# Substitutions in a minibinder against a GntR family regulator

The target is a GntR family transcriptional regulator from Micrococcaceae.

Target sequence: MVPPAITTVPSSMTAPPGWPVTRRPRLANGAPVSVDESWLPPHLLPDLLSSDLTGSLYRALGAAGHPVEQAEQTVEAAAASVETAALLGIAPGAPVLLFKRRSFTGTEEPGTPIEYAISTYRSDRYQVSMRLALG

Starting binder: SDDDVLVALEIDADEDGRAFLIELTSDGTITVFLADDGSDDRERLDEARVRLDDNVRIRSRVRRRDGRLIVRVFIGDGDDPVAEAAFDLD

Here is the predicted structure of the unmutated complex.
């Protein structure tokens, strides 16, 4: 007898279905160093788009009544997608660092999901970068 | 003696620009710091030794509880944190 649910295991670090995404390159000294992608619940997006997002997204979420009170983050190595590579000015498939986040409102466990985010850093320009030593 | 930083993670702790900084160095040490915005000052909160192997995955979890932020650091798929620190929000 095979458990039927095993094929869905990686969903904990993937965007919830139906959430819109915002995607923004980040610059240092005029050059892109990362691409930030943020998935937000559809019902919050109009309020967030009408707010001042020049500050922290967490501040904007708190001001909208959805304070981020818990978060999980994972960092891992990956190959750049065609879209990410174009935004970063690197070759498709070039090595990058993925910082994946899930943010939650509420102090219960589990909390209520409020954001899923991926920040993709080019590995040659990360000021404080992941570098795994292979022993 | 001096070890290279292999991985550094930053988790924003509050709106005042304080953050947890989690560093893995080449000697297999994970250190959790509290750092201030725009400053080189940082306070060591916890540290742990971990075995370095291929495909090391670092997970961190921050949560607000009882007026404190609590960070926990995990390696791979483990359920027990290897490092933990807390910071008062006041």
């Amino acid at each position: 007898m095979v458990p039927p649910a095993i094929t869905t295991v990686p969903s904990s670090m993937t965007a919830p279905p139906g959430w819109p995404v915002t995607r923004r390159p980040r610059l240092a000294n005029g050059a892109p160093v990362s691409v930030d992608e943020s998935w937000l619940p559809p019902h919050l997006l109009p309020d967030l788009l009408s707010s001042d997002l020049t500050g922290s997204l967490y501040r904007a979420l708190g001001a909208a009544g959805h304070p981020v009170e818990q978060a999980e983050q994972t960092v891992e190595a990956a190959a750049a997608s065609v879209e990410t590579a174009a935004l970063l000015g690197i070759a498709p498939g070039a090595p990058v660092l993925l910082f994946k986040r899930r943010s939650f409102t509420g102090t219960e466990e589990p909390g209520t999901p409020i954001e899923y985010a991926i920040s993709t850093y080019r590995s040659d320009r990360y000021q404080v970068s992941m570098r795994l030593a292979l022993g | 003696s001096d070890d290279d930083v292999l991985v550094a993670l930053e988790i924003d702790a509050d709106e005042d620009g304080r953050a947890f900084l989690i560093e893995l160095t080449s000697d297999g040490t994970i250190t959790v710091f509290l750092a201030d915005d725009g400053s080189d000052d940082r306070e060591r909160l916890d540290e742990a030794r971990v075995r370095l192997d291929d495909n090391v995955r670092i997970r961190s979890r921050v949560r607000r509880r009882d007026g404190r932020l609590i960070v926990r650091v995990f390696i791979g798929d483990g359920d027990d944190p290897v490092a933990e620190a807390a910071f008062d929000l006041d």

All structures and binding outcomes here are computed predictions, and none has been checked by experiment.

## Round 1: Val62 to Ile

Changing the binder's Val62 to Ile leaves the modelled interface about as good as before. This strand residue keeps its backbone hydrogen bond to target Ala71, while the longer side chain rests against target Leu134 instead of Ala71. Binder Leu9 also loses touch with target Val75. It looks like an even trade of hydrophobic contacts, and the starting design remains the running best.

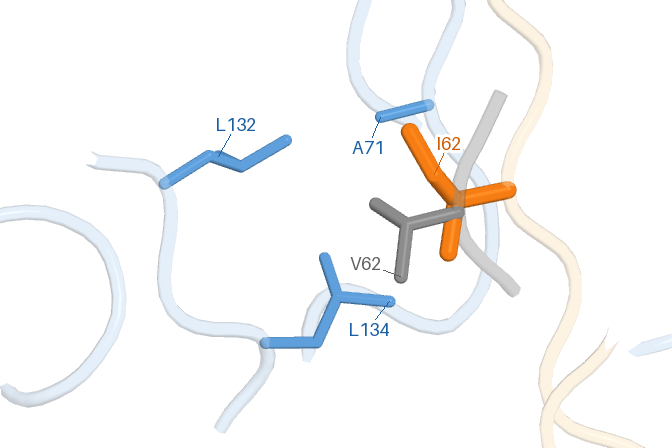
Val62 to Ile near target Ala71, Leu132 and Leu134, with the old side chain gray, the new one orange and the target's residues blue. Each close-up shows one of several predicted models, with close polar atoms joined by dashes; only those that persist from model to model count as bonds in the text.

## Round 2: Glu10 to Phe, Val56 to Leu, Ser60 to Glu

With Glu10 to Phe, Val56 to Leu and Ser60 to Glu, predicted binding is essentially unchanged. Phe10, in the binder's first strand, lies against target Ser129 and makes backbone hydrogen bonds to Met130 and Leu132, where Glu10 had no stable contact. Loop residue Leu56 gains a backbone bond to target Ala77, and Glu60 adds a hydrogen bond to target Gln73. Binder Leu9, however, leaves target Val75 and Phe99 for Met130, which may offset these additions. None of the substitutions is kept.

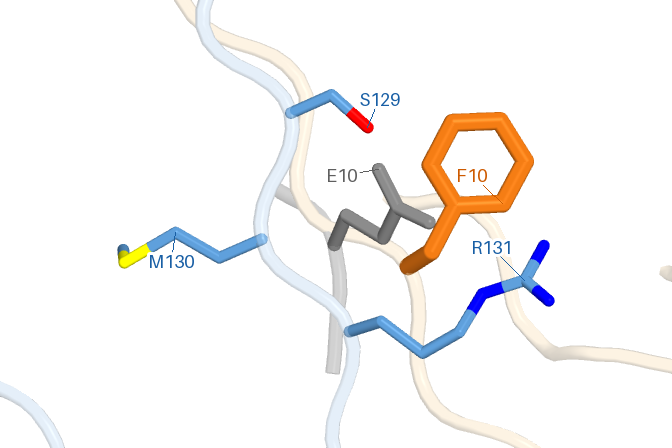
Glu10 to Phe, with target Ser129, Met130 and Arg131.

## Round 3: Ile11 to Val, Asp12 to Thr, Asp54 to Ala

Ile11 to Val, Asp12 to Thr and Asp54 to Ala together are computed to be neutral. None of the original residues held the target consistently. In the first strand, Val11 now meets target Leu132, while Thr12 bonds to that residue's backbone and sits against Ala133. Ala54, in a loop, only grazes target Ala77. Binder Leu9 again loses target Val75, and the starting design stays in place.

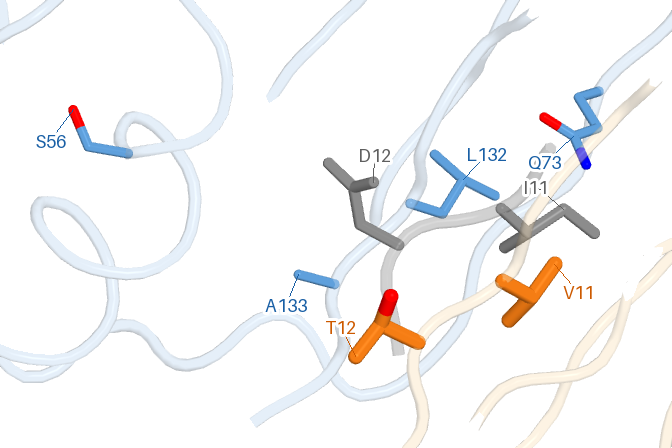
Asp12 to Thr and Ile11 to Val, with target Ser56, Gln73, Leu132 and Ala133.

## Round 4: Ala19 to Leu, Arg61 to Lys

The modelled interface improves with Ala19 to Leu and Arg61 to Lys, and this design becomes the running best. Leu19, in the binder's second strand, just reaches target Arg131, which Ala19 did not. Lys61 lies against target Glu72 as Arg61 did, but without the salt bridge. These contacts do not explain the gain, and neither substitution can be credited alone.

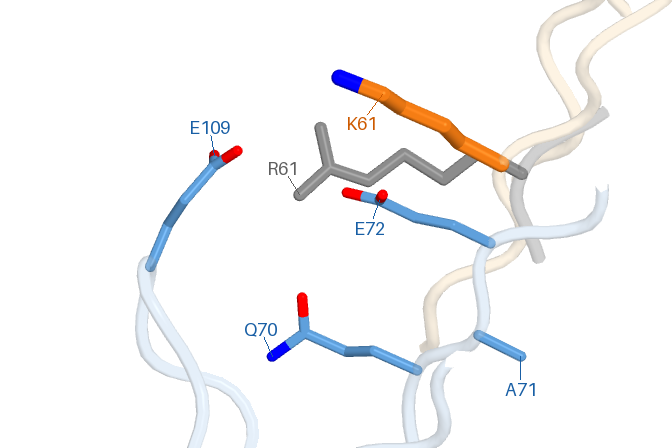
Arg61 to Lys, with target Gln70, Ala71, Glu72 and Glu109.

## Round 5: Ile58 to Met, Ser60 to Leu

Ile58 to Met with Ser60 to Leu brings a large predicted loss, and both are discarded. The variant cannot be placed on the target with confidence. In the running best, both residues belong to the binder's fifth strand: Ile58 makes backbone and side-chain contact with target Val75, and Ser60 pairs with the backbone of target Gln73. Methionine gives up the β-branching that suits a strand, and leucine puts a nonpolar group beside a polar amide. Either could disturb the pairing.

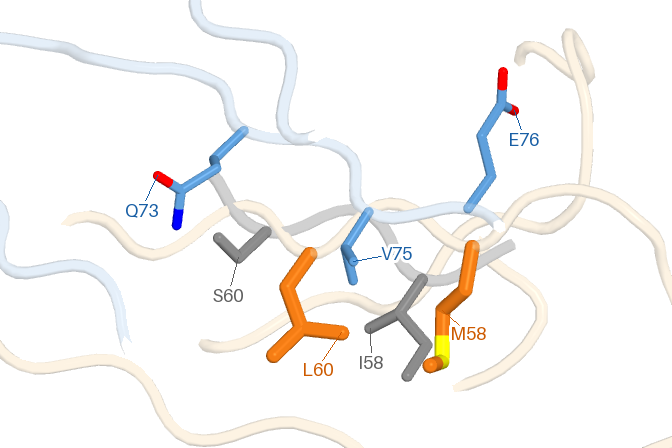
Ile58 to Met and Ser60 to Leu laid onto the earlier design's pose, with target Gln73, Val75 and Glu76.

## Round 6: Leu9 to Phe, Asp37 to Ser, Ser60 to Lys

The variant carrying Leu9 to Phe, Asp37 to Ser and Ser60 to Lys is predicted to bind far more weakly, so the running best stands. Again there is no reliable binding pose. Beforehand, Leu9 touches target Phe99, loop residue Asp37 forms a salt bridge with target Arg131, and Ser60 pairs with target Gln73. An aromatic ring may crowd the first site, serine removes the charge at the second, and lysine adds a long cation at the third. Their effects cannot be separated here.

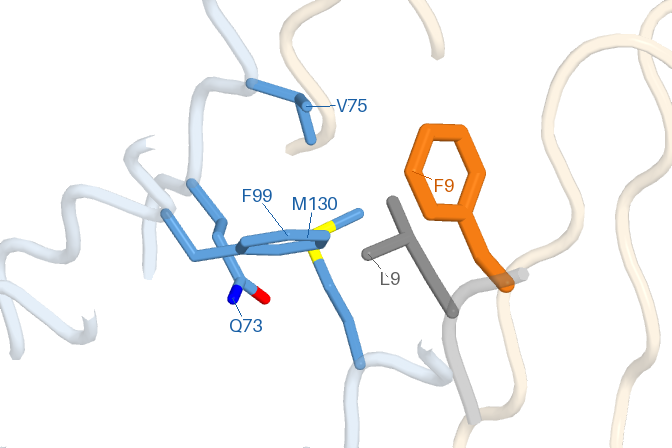
Leu9 to Phe, with target Gln73, Val75, Phe99 and Met130.

## Round 7: Asp12 to Glu, Ser60 to Glu, Arg64 to Lys

Asp12 to Glu, Ser60 to Glu and Arg64 to Lys give a large predicted gain, and all are carried forward. Glu60 keeps the backbone bond to target Gln73 and adds another hydrogen bond to it, a natural match of carboxylate and amide. Lys64, still paired with target Glu69, now reaches Leu134 and Gly135 at the target's C-terminus and hydrogen bonds to the Gly135 backbone. Glu12 retains target Leu132 and Ala133, though in this model it lacks Asp12's contacts with Arg131.

The first strand also resettles. Binder Leu6 gains a backbone bond to target Val128, Leu9 moves from target Phe99 to Leu132, and Val7 and Ile11 lose hydrophobic contacts. Since Glu60 was part of a neutral set in round 2, the gain may depend on the combination.

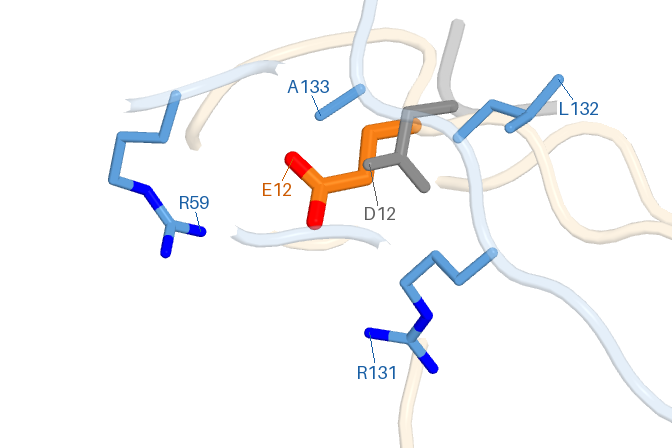
Asp12 to Glu, with the target's Arg59, Arg131, Leu132 and Ala133.

## Round 8: Ala8 to Ile, Val62 to Ser

Pairing Ala8 to Ile with Val62 to Ser is computed to be unfavorable, and neither is retained. Ile8 keeps the backbone bonds to target Val128 and Met130 and adds contact with Gln127 and Ser129. Ser62 stays paired with target Ala71 but loses valine's hydrophobic contact with Leu134. Binder Leu9 slips from target Met130 and Leu132 to Phe99, Val7 picks up target Val75, and Lys64 no longer rests on target Gly135. A looser hold on the target's C-terminal stretch is a plausible cause.

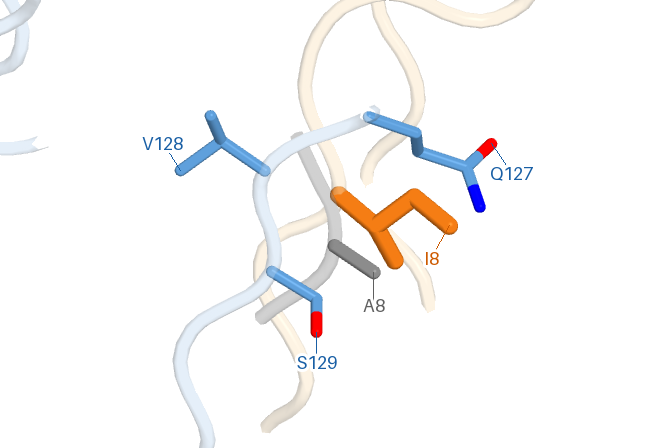
Ala8 to Ile, with target Gln127, Val128 and Ser129.

## Round 9: Leu6 to Ile, Ser26 to Ala, Val62 to Ile

Leu6 to Ile, Ser26 to Ala and Val62 to Ile are together predicted to strengthen binding, giving a new running best. Ile6 preserves the backbone bond to target Val128, and its β-branching may steady the strand. Loop position 26 has no lasting target contact either way. Ile62 now touches both target Ala71 and Leu134, whereas valine touched only Leu134 with its side chain. That fuller packing could help, but Ile62 alone was neutral in round 1, so any benefit probably depends on its surroundings.

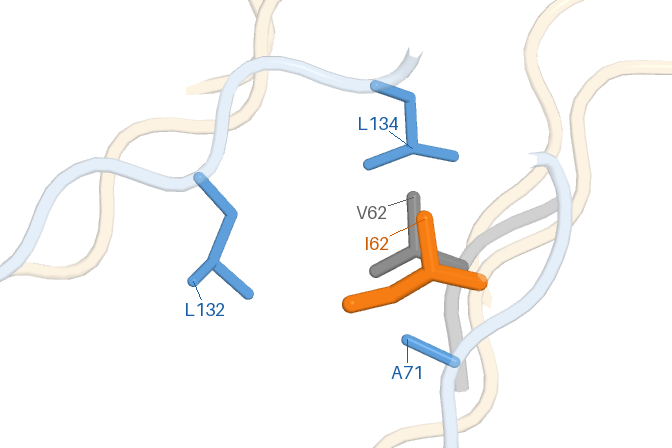
Val62 to Ile, with target Ala71, Leu132 and Leu134.

## Round 10: Ala8 to Met, Glu10 to Asp, Leu19 to Trp

The modelled interface deteriorates sharply with Ala8 to Met, Glu10 to Asp and Leu19 to Trp, and the set is dropped. Met8 leaves target Val128 and Met130 for Gln73 and Val75. Asp10 keeps the salt bridge to target Arg131 that Glu10 makes in the running best, but loses its backbone bond to Met130. Trp19 lies more fully against Arg131, and Ile11 gains target Leu132. Binder Val5, Ile6 and Val7 all lose target contacts, suggesting that the start of the strand has come unpaired.

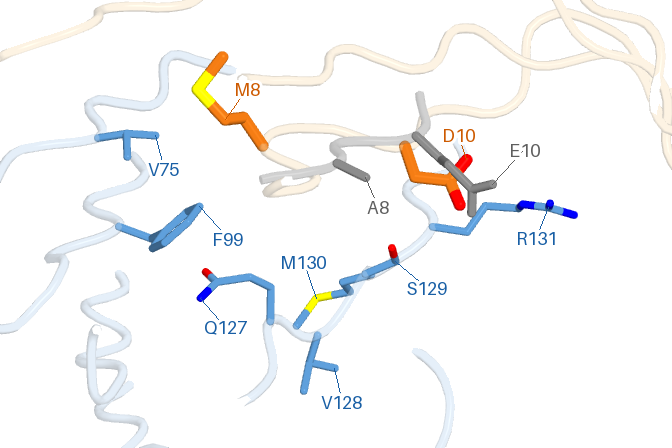
Glu10 to Asp and Ala8 to Met, with target Val75, Phe99 and Gln127 through Arg131.

## Round 11: Glu60 to Lys

On its own, Glu60 to Lys is predicted to weaken binding greatly and is not kept. No dependable pose emerges. Glutamate can accept a hydrogen bond from the amide of target Gln73, which lysine cannot, and the reversal adds positive charge to a binder strand already rich in it. Serine works here too, so losing the acid is probably not the whole story. Lysine itself seems poorly tolerated, consistent with round 6.

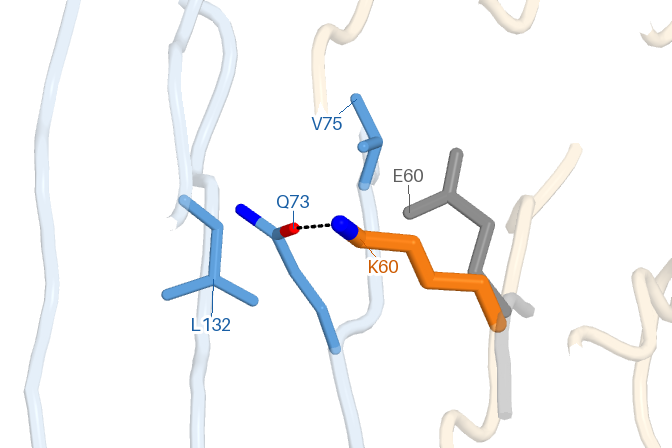
Glu60 to Lys, with target Gln73, Val75 and Leu132.

## Round 12: Leu9 to Val

With Leu9 to Val, the binder is predicted to bind more tightly, and this becomes the running best. Valine keeps the contact with target Met130 and gives up Leu132, while binder Arg65 loses target Thr107. The contacts alone therefore do not account for the gain. A compact, β-branched residue may let the strand sit more comfortably, which would also fit the poor showing of the Phe9 variant.

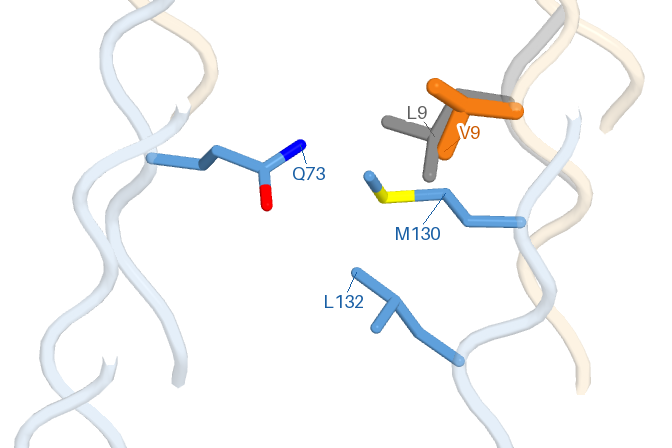
Leu9 to Val, with target Gln73, Met130 and Leu132.

## Round 13: Val5 to Ile, Glu10 to Arg, Lys61 to Arg

A large predicted loss follows Val5 to Ile, Glu10 to Arg and Lys61 to Arg, leaving the running best unchanged. Arg10 loses the salt bridge to target Arg131 and lies against Gln127. Its backbone partners shift from target Met130 and Leu132 to Val128 and Met130, so the strand appears to slide out of register, perhaps through charge repulsion. Ile5 leaves target Gln127 and only brushes Tyr126, and binder Glu12 loses its backbone bond to target Leu134. Arg61 touches target Glu72 much as lysine did.

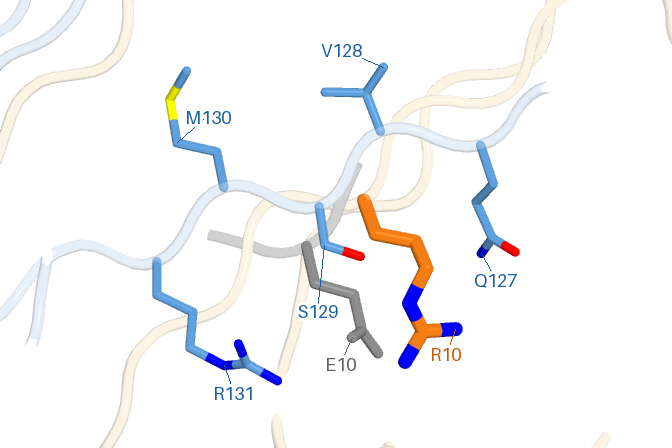
Glu10 to Arg, with target Gln127 through Arg131.

## Round 14: Asp53 to Thr

Asp53 to Thr is computed to be unfavorable and is set aside. Neither residue at this loop position makes steady contact with the target. Elsewhere, binder Glu12 leans onto target Arg131 and loses its backbone bond to Leu134, while Ile62 loses side-chain contact with target Ala71. The effect is presumably indirect, through loop shape or overall charge.

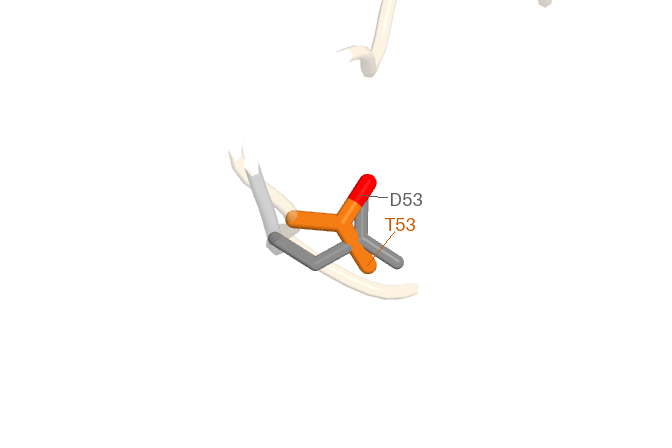
Asp53 to Thr, with no target residue close enough to draw.

## Round 15: Glu10 to Gln, Ile58 to Leu, Arg59 to Val

Combining Glu10 to Gln, Ile58 to Leu and Arg59 to Val makes the modelled interface deteriorate badly, and none is adopted. Gln10 holds the backbone pairing but replaces the salt bridge to target Arg131 with an ordinary hydrogen bond. Leu58 stays paired with target Val75 without packing against it, and Val59 touches target Thr74 as arginine did. Binder Glu12 and Ile62 shift as in round 14. The lost charge and the lost β-branching at 58 are both plausible contributors.

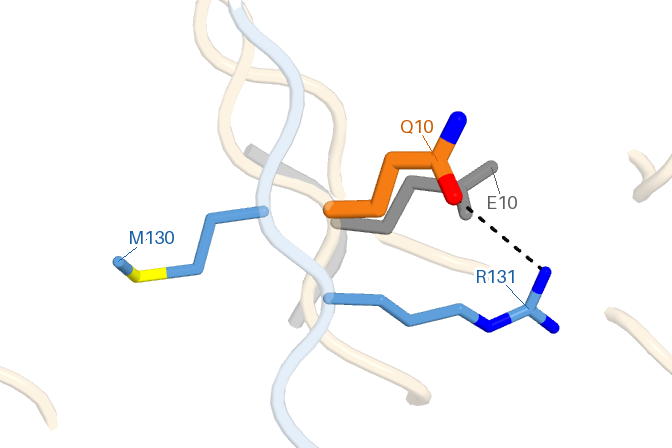
Glu10 to Gln, with target Met130 and Arg131.

## Round 16: Leu69 to Val

The binder's Leu69 to Val substitution is predicted to weaken binding substantially, so leucine stays. Both side chains, in the sixth strand, only skim target Leu134. Binder Ile11 gains contact with Leu134, and Glu12 loses the salt bridge it has with target Arg131 in the running best. The direct contact explains little, but leucine may support the binder's own packing behind the interface.

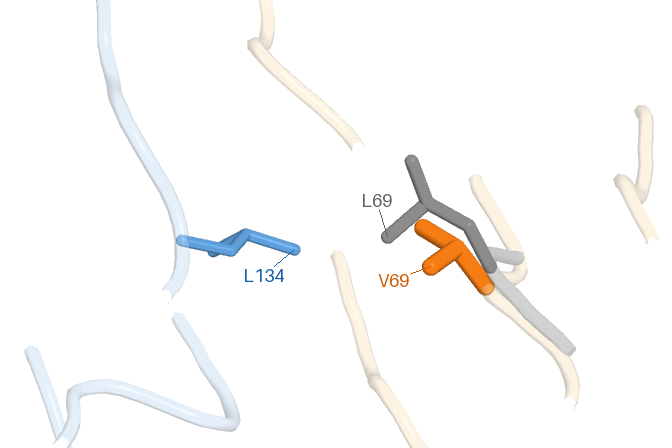
Leu69 to Val, with target Leu134.

## Round 17: Val7 to Ile, Ala8 to Ile

Val7 to Ile plus Ala8 to Ile yields a predicted loss and is not carried forward. Ile7 keeps target Phe99 but exchanges Val128 for Leu97. Ile8 retains its backbone bonds and adds contact with target Gln127. Binder Glu12 and Leu19 settle against target Arg131, while Glu12 loses its bond to Leu134. Every variant with a larger residue at position 8 has fared worse, which suggests a preference for alanine, although that position never changes alone.

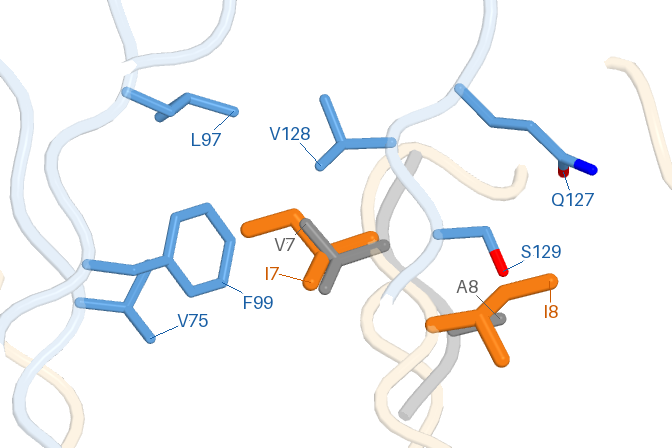
Ala8 to Ile and Val7 to Ile, with target Val75, Leu97, Phe99, Gln127, Val128 and Ser129.

## Round 18: Ile6 to Ala, Asp37 to Pro, Lys64 to Asn

Ile6 to Ala, Asp37 to Pro and Lys64 to Asn are computed to be highly unfavorable, and the running best holds. Ala6 loses the backbone bond to target Val128 and only grazes Leu97 and Tyr126. Pro37 cannot form the salt bridge to target Arg131. Asn64 stays paired with target Glu69 but no longer reaches Gly135. Binder Ala8 and Glu12 also lose backbone bonds, and Val5 leaves target Gln127. New contacts from binder Glu10 to target Ser129 and binder Leu69 to target Leu134 apparently cannot compensate.

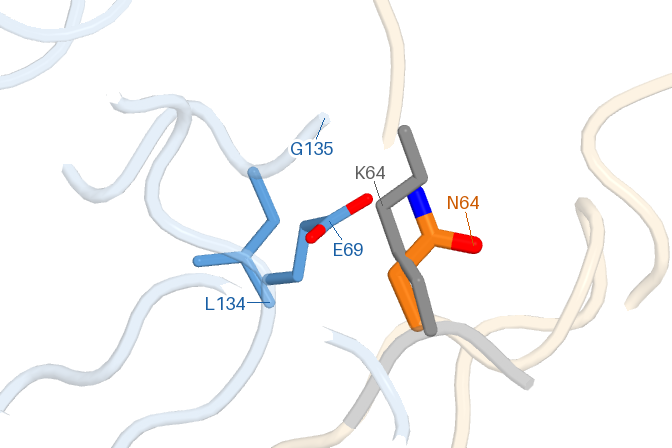
Lys64 to Asn, with target Glu69, Leu134 and Gly135.

## Round 19: Thr31 to Ser

With Thr31 to Ser, the design is predicted to bind more weakly, so threonine is retained. This residue in the third strand has no stable target contact in either form. Binder Glu12 again trades its backbone bond to target Leu134 for packing against Arg131, and Arg65 regains target Thr107. The contacts offer no direct explanation, though serine's lower strand propensity may matter.

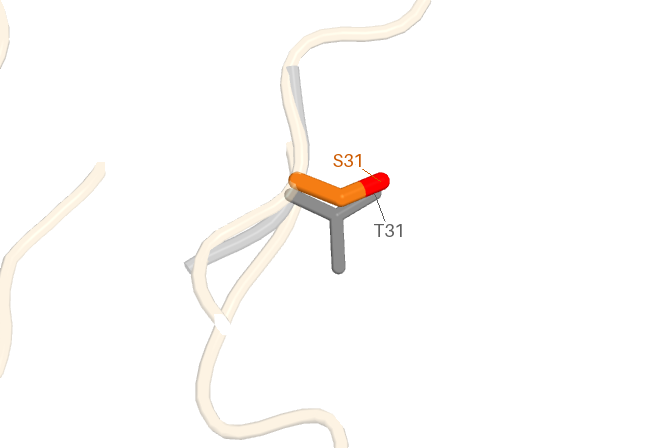
Thr31 to Ser, with no target residue near enough to show.

## The final design

The overall best is the design from round 12. It has a confidently modelled interface and a large predicted gain over the start, and it carries Leu6 to Ile, Leu9 to Val, Asp12 to Glu, Ala19 to Leu, Ser26 to Ala, Ser60 to Glu, Arg61 to Lys, Val62 to Ile and Arg64 to Lys.

Final binder: SDDDVIVAVEIEADEDGRLFLIELTADGTITVFLADDGSDDRERLDEARVRLDDNVRIREKIRKRDGRLIVRVFIGDGDDPVAEAAFDLD

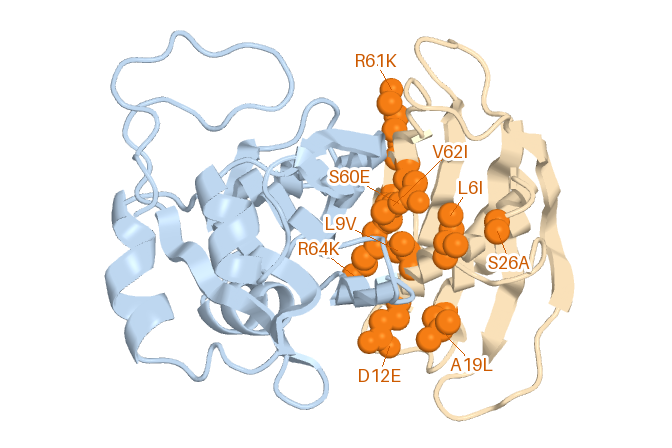
The whole final complex, with the target pale blue, the binder pale orange and the side chains that differ from the start as orange spheres.

## What this target wants from a binder

The predictions favor a binder that pairs with two target strands. Binder positions 6, 8, 10 and 12 make backbone bonds along target Val128 to Leu134, while 58, 60, 62 and 64 do so along target Val75 to Glu69.

On the first strand, the models favor compact side chains: Ile6, Val7 against target Phe99 and Val128, Ala8, and Val9 against target Met130. Glu10, Glu12 and loop residue Asp37 supply negative charge around target Arg131, although phenylalanine was tolerated at 10 before that salt bridge formed.

On the fifth strand, they favor isoleucine at 58 against target Val75 and at 62 against Ala71 and Leu134, with Glu60 hydrogen bonding to target Gln73. Lys61 lies against target Glu72, Arg63 forms a salt bridge with Glu109, and Lys64 reaches Gly135.

The clearest things to avoid are lysine at 60 and shortening Leu69 to valine, each a large predicted loss by itself. Bulk at 8, an aromatic at 9, arginine at 10 and replacing Ile58 or Asp37 also look unfavorable, though only in combinations. Even binder Thr31 and Asp53, which make no steady target contact, are predicted to do better than the replacements tried.